# Side-chain swaps in a nanobody against a Chitinophaga globin

The target was a globin from Chitinophaga.

Target sequence: MAQKETRVITVVDQKITGLPRGTYALLELYCTDLDCDCRNVYINVINQAFDAPLATISYGWEELAFYKEWMGGDDEMLAEFKGPALTTFATQSQFAQRWLEILTDILNTDVAYVNRLQQHYQLVKTSIKDKQIKK

Starting nanobody, numbered sequentially along the chain: QVQLQESGGGLVQAGGSLRLSCAASGRTDSILYMGWFRQAPGTEREFVAAINWNGGSTYYADSVKGRFTISIDKAKNTVYLQMNSLKPEDTAVYYCAAITRSPDHPDKRYWGQGTQVTVSS

In silico complex, binder last:
């Protein structure tokens, strides 16, 4: 995904935020399988001063009912897939819970950001479809 | 990458039983859940049952609760669906599914090729 559309957050006050000062990028990772209608994104919180993501957060922008039909299961299973949630297979830093709180607030309040996530998901699927058709 | 192979489908009289199997191969270390969906002609694919790969928790569609049982054999990377008290409305192609999660991709659902179950009245 183009870095120009990547969300960036600057932390200036470590005492207030509980996070190291610096600039953090919210990198987006999408499924590239055309047969998967998952409507989900991984958000990796990146800071160049750290060798690994500080958090990896799974998020689905559709209502819970969509994920119920997509995968089935009970509410506990669905909460993990809808998110926002820290992924269970990723190594999470000591800051990951704080970033989950920040991302949850952003995802609940910033409609433009959520719309951009959906647009990026569709762009990834369109790009893969065009390549597969030419093969 | 996960490949799924179903077996055990067939023709059975109403009230009878069948056991479906689905063997997983490839990158099975990333599996979170395995389960079963079904699709009758002219309908959308619908959820049947799922099992949490590590914790063993099970989930069922209301239409099959009390009749179907999902289970796993982790040593064989295999999920089973025991289908009892079968009804003609259970007739469908049954698809095995796996949902995976890893640090390098979002949740991804894999499908098997399907196995036909036909329940005669």
């Amino acid at each position: 995904m183009a870095q120009k559309e990547t969300r960036v957050i600057t932390v200036v006050d470590q005492k207030i935020t509980g996070l190291p000062r610096g600039t953090y990028a919210l990198l987006e990772l999408y499924c590239t399988d055309l047969d998967c209608d998952c409507r989900n994104v991984y958000i990796n919180v990146i800071n160049q001063a750290f060798d690994a993501p500080l958090a990896t957060i799974s998020y689905g922008w559709e209502e819970l009912a969509f994920y119920k039909e997509w995968m089935g299961g009970d509410d506990e299973m669905l909460a993990e897939f809808k998110g926002p949630a820290l992924t269970t297979f990723a190594t999470q830093s000591q800051f990951a819970q704080r970033w989950l709180e920040i991302l949850t607030d952003i995802l609940n309040t910033d409609v433009a950001y959520v719309n951009r996530l959906q647009q990026h998901y569709q762009l990834v699927k369109t790009s893969i479809k065009d390549k597969q058709i030419k093969k | 990458q996960v490949q799924l192979q179903e077996s055990g489908g067939g023709l059975v009289q109403a009230g009878g039983s069948l056991r479906l199997s689905c063997a997983a191969s490839g990158r099975t270390d990333s599996i979170l859940y395995m389960g079963w969906f079904r699709q009758a002609p002219g309908t959308e694919r619908e959820f049947v049952a799922a099992i949490n790969w590590n914790g063993g928790s099970t989930y069922y569609a209301d239409s099959v609760k009390g009749r179907f049982t999902i289970s796993i054999d982790k040593a064989k990377n295999t999920v089973y669906l025991q289908m009892n008290s079968l009804k003609p409305e259970d007739t469908a192609v049954y698809y095995c599914a796996a949902i995976t999660r890893s640090p390098d991709h979002p949740d991804k659902r894999y499908w098997g090729q399907g196995t036909q179950v036909t329940v005669s009245s």

All structures and binding outcomes here were computed rather than measured.

## Ser102Trp and Asp107Trp

With Ser102Trp and Asp107Trp in CDR3, the binder was predicted to bind much as before. Neither the starting design nor this candidate could be placed reliably on the target, so there were no contacts to interpret. The starting design was retained.

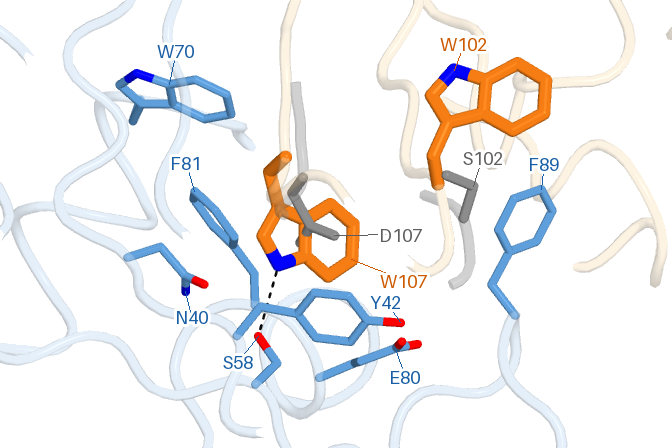
Ser102Trp and Asp107Trp, with old side chains gray and new ones orange, and target residues including Tyr42, Trp70 and Phe81 in blue. The close-ups each come from a single predicted structure, whose polar contacts are dashed; the text counts only contacts that most of the models share.

## Ala50Pro and Ile99Val

When Ala50Pro in CDR2 and Ile99Val in CDR3 were introduced, the predicted verdict was a large improvement. A well-defined complex emerged, with binder Pro50 against target Gly72 and binder Val99 against target Trp70, Met71 and Phe81. Compact nonpolar side chains plausibly suited this hydrophobic patch, although neither swap could be credited alone. Both were carried forward.

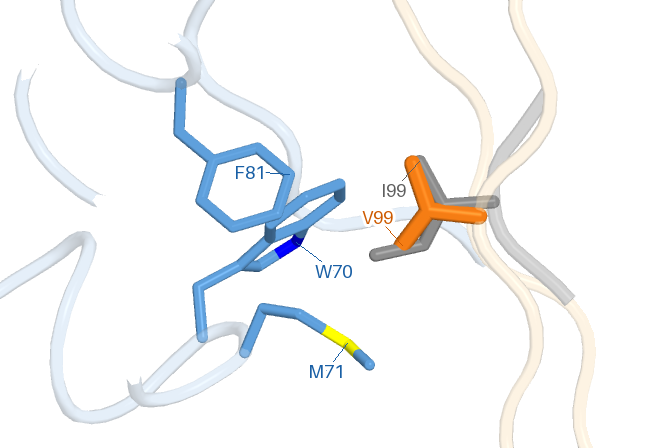
Ile99Val with target Trp70, Met71 and Phe81.

## Ser102Arg and Pro106Met

Relative to the best design so far, Ser102Arg with Pro106Met in CDR3 was predicted to bind far worse. Binder Ser102 had made a backbone hydrogen bond to target Tyr42, while binder Pro106 had rested on target Tyr30, Cys31, Asn40, Val41 and Tyr42. Afterward, the binder's placement became uncertain. Proline restricts the backbone, so its removal may have loosened the loop. Neither swap was kept.

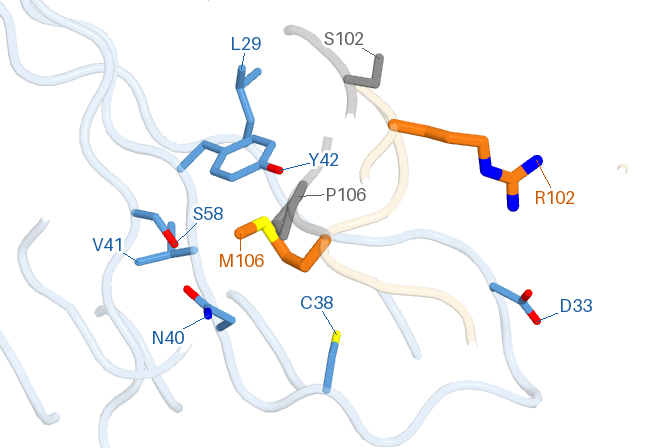
Ser102Arg and Pro106Met with target residues including Asn40, Val41 and Tyr42.

## Leu32Val and Asp107Phe

The next candidate carried Leu32Val in CDR1 and Asp107Phe in CDR3; its computed affinity increased. Binder Leu32 had only grazed target Glu80, and Val32 made no consistent contact. Binder Asp107 had skimmed the surface, whereas Phe107 packed against target Asn40, Trp70, Glu80 and Phe81. A phenyl ring probably suited the aromatic neighbors better than a carboxylate, which is costly to remove from water, though the swaps were not separated. Both were carried forward.

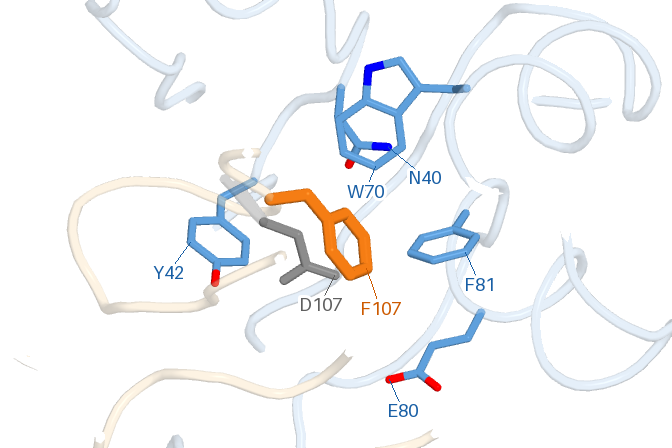
Asp107Phe with target Asn40, Tyr42, Trp70, Glu80 and Phe81.

## Tyr33Gln and Asn52Asp

Tyr33Gln in CDR1 with Asn52Asp in CDR2 was predicted to be strongly affinity-lowering. Binder Tyr33 had lain against target Met77, Glu80 and Phe81 and hydrogen-bonded to that glutamate; Gln33 met only target Met71. Binder position 52 brushed target Met77 before and after. Losing the ring and adding an acid near an acidic helix could both have hurt, and the pair was dropped.

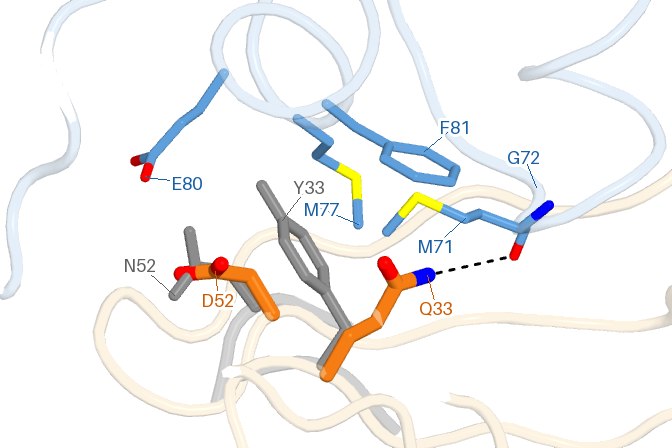
Tyr33Gln and Asn52Asp with target residues including Met71, Met77, Glu80 and Phe81.

## Asn52Arg and Gly55Asp

With Asn52Arg and Gly55Asp in CDR2, the binder was expected to hold the target more tightly. Where binder Asn52 had scarcely reached target Met77, the longer, positive Arg52 formed a salt bridge with target Glu80. Binder position 55 had no lasting contact in either form, making the bridge the likelier, though unproven, explanation. This candidate became the best design so far.

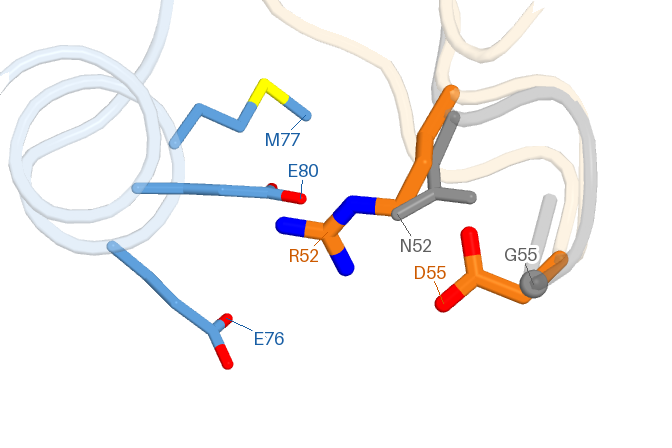
Asn52Arg and Gly55Asp with target Glu76, Met77 and Glu80.

## Tyr33Val and Phe107Leu

Introducing Tyr33Val and Phe107Leu impaired predicted binding. Binder Val33 touched target Met71 and Phe81 but lacked tyrosine's contacts with target Met77 and Glu80, including the hydrogen bond. Binder Leu107 kept phenylalanine's partners, target Asn40, Trp70 and Phe81. This suggested that position 33 mattered more, although the same partners need not mean an equally good fit. Both swaps were discarded.

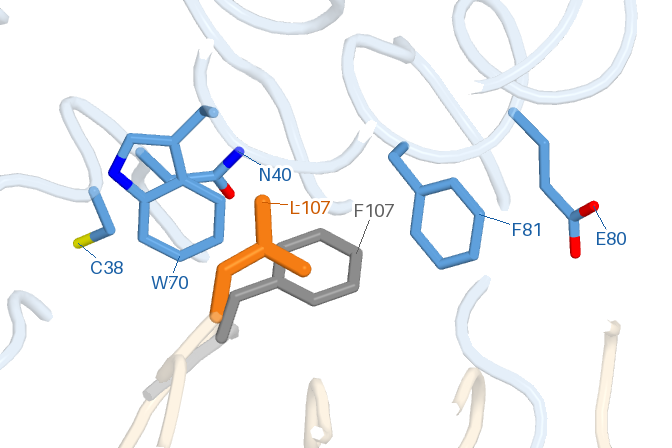
Phe107Leu with target residues including Asn40, Trp70 and Phe81.

## Tyr33Ile and Ser57Thr

Compared with the best design so far, Tyr33Ile plus the CDR2 swap Ser57Thr was modelled as binding far worse. Binder Ile33 packed against target Met71, Met77 and Phe81, but had no hydroxyl for target Glu80, which also lost its salt bridge to binder Arg52. Binder position 57 stayed in marginal contact with target Met77. Hydrophobic packing apparently could not replace these polar links, and neither swap was adopted.

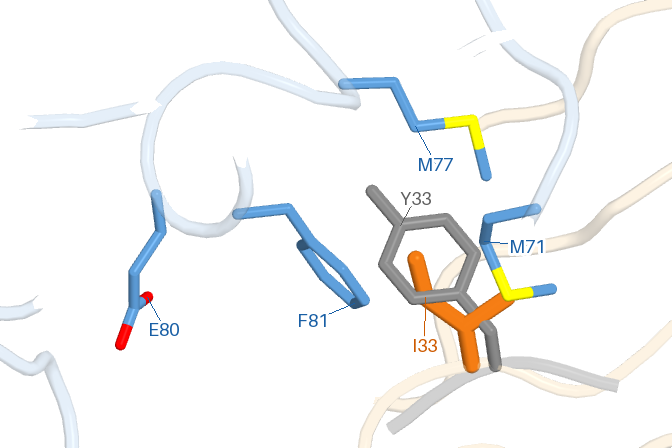
Tyr33Ile with target Met71, Met77, Glu80 and Phe81.

## Val99Glu and Asp104Leu

This candidate carried Val99Glu and Asp104Leu in CDR3; its computed affinity fell steeply. Binder Val99 had nestled against target Trp70 and Met71, while binder Asp104 had lightly touched target Leu29 and Tyr30. No dependable binding arrangement remained afterward. A charge forced onto the hydrophobic patch was a plausible cause. The pair was set aside.

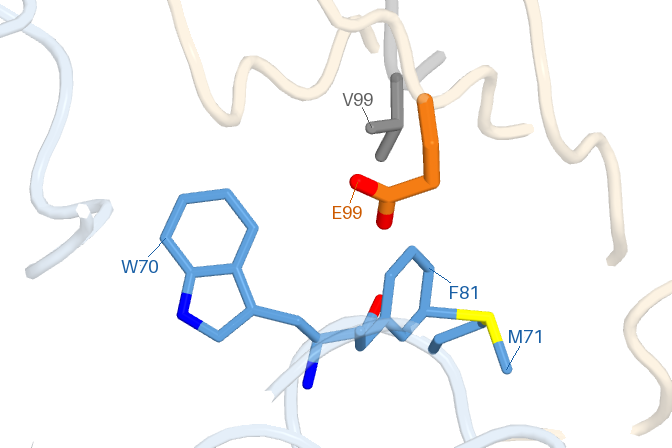
Val99Glu with target Trp70, Met71 and Phe81.

## Arg101His and Ser102Arg

Arg101His with Ser102Arg in CDR3 was predicted to be affinity-lowering. Binder Arg101 had hardly engaged target Tyr42 and Glu80, whereas His101 hydrogen-bonded to both and packed against target Tyr42, Thr87 and Phe89. Binder Arg102 preserved the backbone bond to target Tyr42. However, binder Pro106 traded target Asn40 and Val41 for Leu29 and Tyr30, so a shift in the loop may have outweighed the local gains. The swaps were not kept.

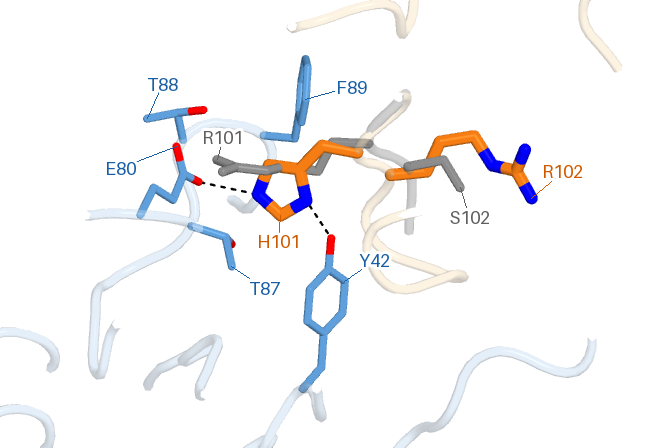
Arg101His and Ser102Arg with target Tyr42, Glu80, Thr87, Thr88 and Phe89.

## Gly35Asp and Pro50Met

With Gly35Asp in CDR1 and Pro50Met in CDR2, the binder was expected to bind far more weakly. Binder position 35 still only grazed target Met71. Binder Met50 reached beyond proline's partner, target Gly72, to Met71, Gly73 and Met77. Meanwhile, binder Tyr33, Phe37 and Phe47 lost packing against target Glu80, Trp70 and Lys68, respectively. The added bulk or charge may have unsettled these neighbors, and both swaps were dropped.

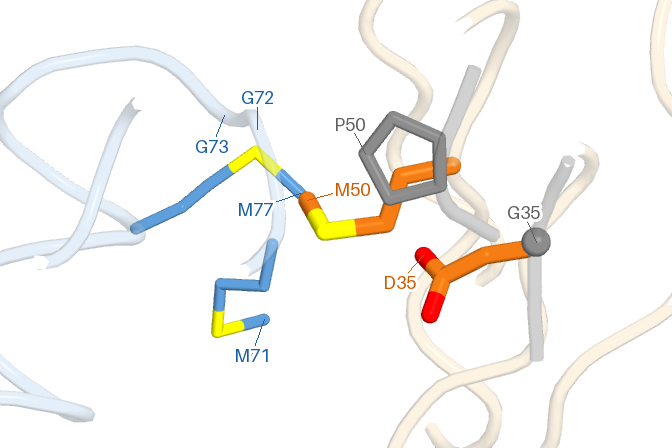
Gly35Asp and Pro50Met with target Met71, Gly72, Gly73 and Met77.

## Tyr33Ala and Phe107Ser

When Tyr33Ala and Phe107Ser were introduced, the computed verdict was a large impairment. Binder Ala33 retained none of tyrosine's contacts, and binder Ser107 kept target Phe81 but lost Asn40 and Trp70. Such short side chains probably left unfilled the space the rings had occupied. The best design so far stood.

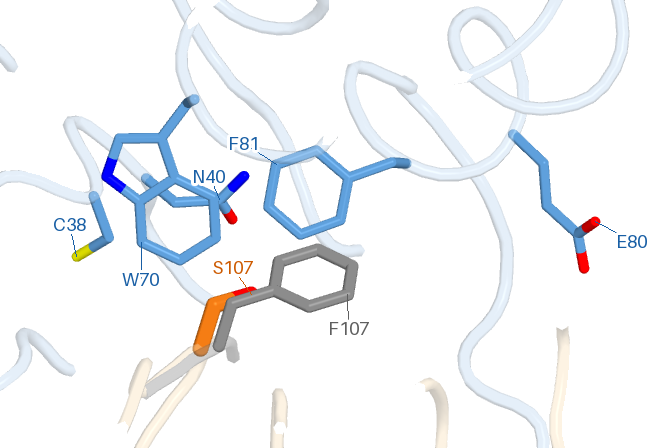
Phe107Ser with target residues including Asn40, Trp70 and Phe81.

## Arg52Asn and Phe107Pro

Against the best design so far, Arg52Asn with Phe107Pro was predicted to bind much worse. Restoring binder Asn52 removed the salt bridge to target Glu80, and binder Tyr33 lost its hold on that glutamate too. Binder Pro107 kept target Asn40 and Phe81 but exchanged Trp70 for Tyr42. Either disruption could have contributed, and neither swap was retained.

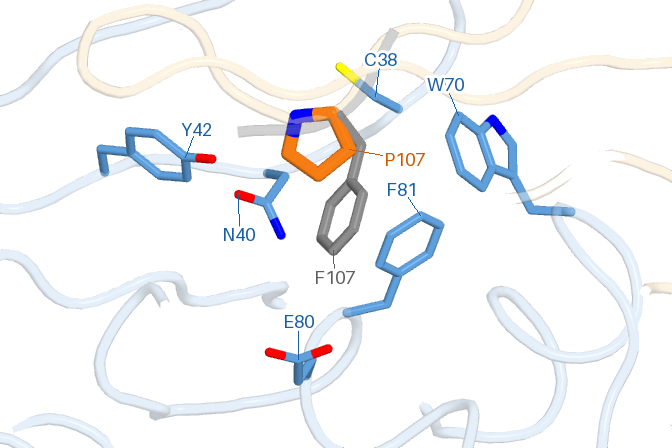
Phe107Pro with target residues including Asn40, Tyr42, Trp70 and Phe81.

## Ser102Met and Arg109Ile

Ser102Met and Arg109Ile were placed in CDR3; modelled affinity decreased sharply. Binder Met102 maintained the backbone bond to target Tyr42. Binder Ile109 still leaned on target Trp70, but lacked arginine's hydrogen bond to that residue's backbone, and binder Val99 lost its packing there. The missing bond may have helped hold the loop in position. The pair was discarded.

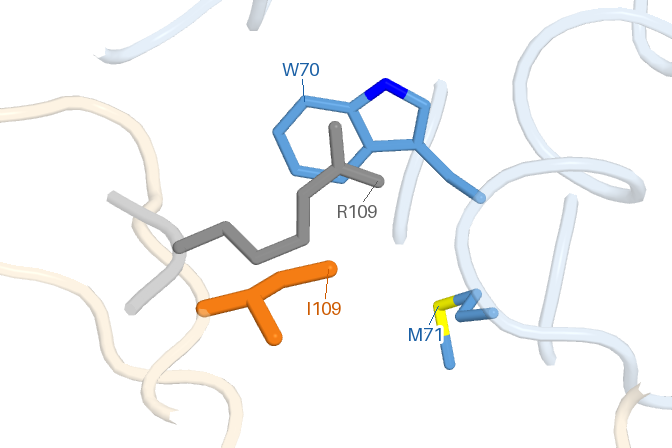
Arg109Ile with target Trp70 and Met71.

## Arg101Gln and Ser102Asp

Arg101Gln with Ser102Asp was predicted to be roughly affinity-preserving. Binder Gln101 rested on target Phe89 in place of arginine's faint contacts with target Tyr42 and Glu80. Binder Asp102 kept the backbone bond to target Tyr42, which perhaps explained the tolerance despite some lost packing elsewhere. The swaps were not carried forward.

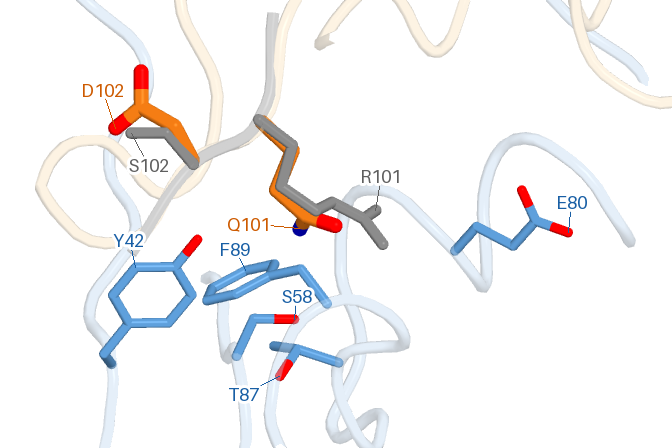
Arg101Gln and Ser102Asp with target residues including Tyr42, Glu80 and Phe89.

## What this target wants from a binder

The best design overall combined Leu32Val, Ala50Pro, Asn52Arg, Gly55Asp, Ile99Val and Asp107Phe. It had a confidently modelled interface and was predicted to bind far better than the start.

Final sequence: QVQLQESGGGLVQAGGSLRLSCAASGRTDSIVYMGWFRQAPGTEREFVAPIRWNDGSTYYADSVKGRFTISIDKAKNTVYLQMNSLKPEDTAVYYCAAVTRSPDHPFKRYWGQGTQVTVSS

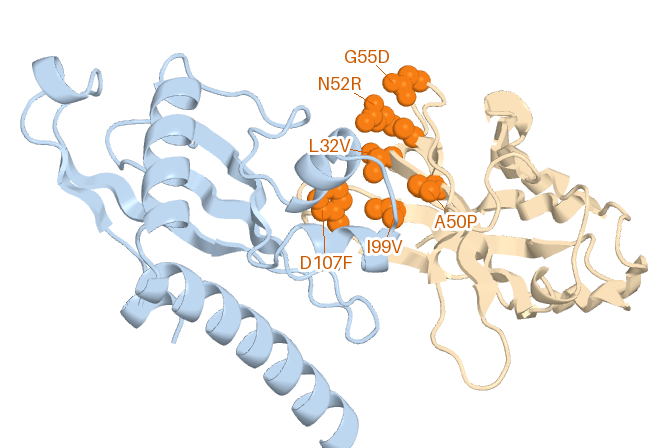
The final complex, with the target pale blue, the binder pale orange and side chains that differ from the start as orange spheres.

The predictions favored nonpolar cover for target Trp70, Met71, Gly72 and Phe81, supplied by the binder's compact Pro50 and Val99 and aromatic Phe107, alongside framework Phe37 and Phe47. They also favored engaging target Glu80 through a hydroxyl-bearing ring at binder position 33 and a long, positive side chain at 52.

In CDR3, the preferred design set binder Pro106 against the target strand from Asn40 to Tyr42, paired binder Lys108 with target Asp33, and hydrogen-bonded binder Arg109 to the backbone of target Trp70. Binder positions 101 and 102 tolerated glutamine with aspartate, but not histidine with arginine.

Because swaps came in pairs, individual roles remained inferences. Within that limit, the predictions argued against replacing binder Tyr33, Pro106 or Arg109, shrinking Phe107, charging position 99 or enlarging position 50, even where new contacts appeared in exchange for established ones.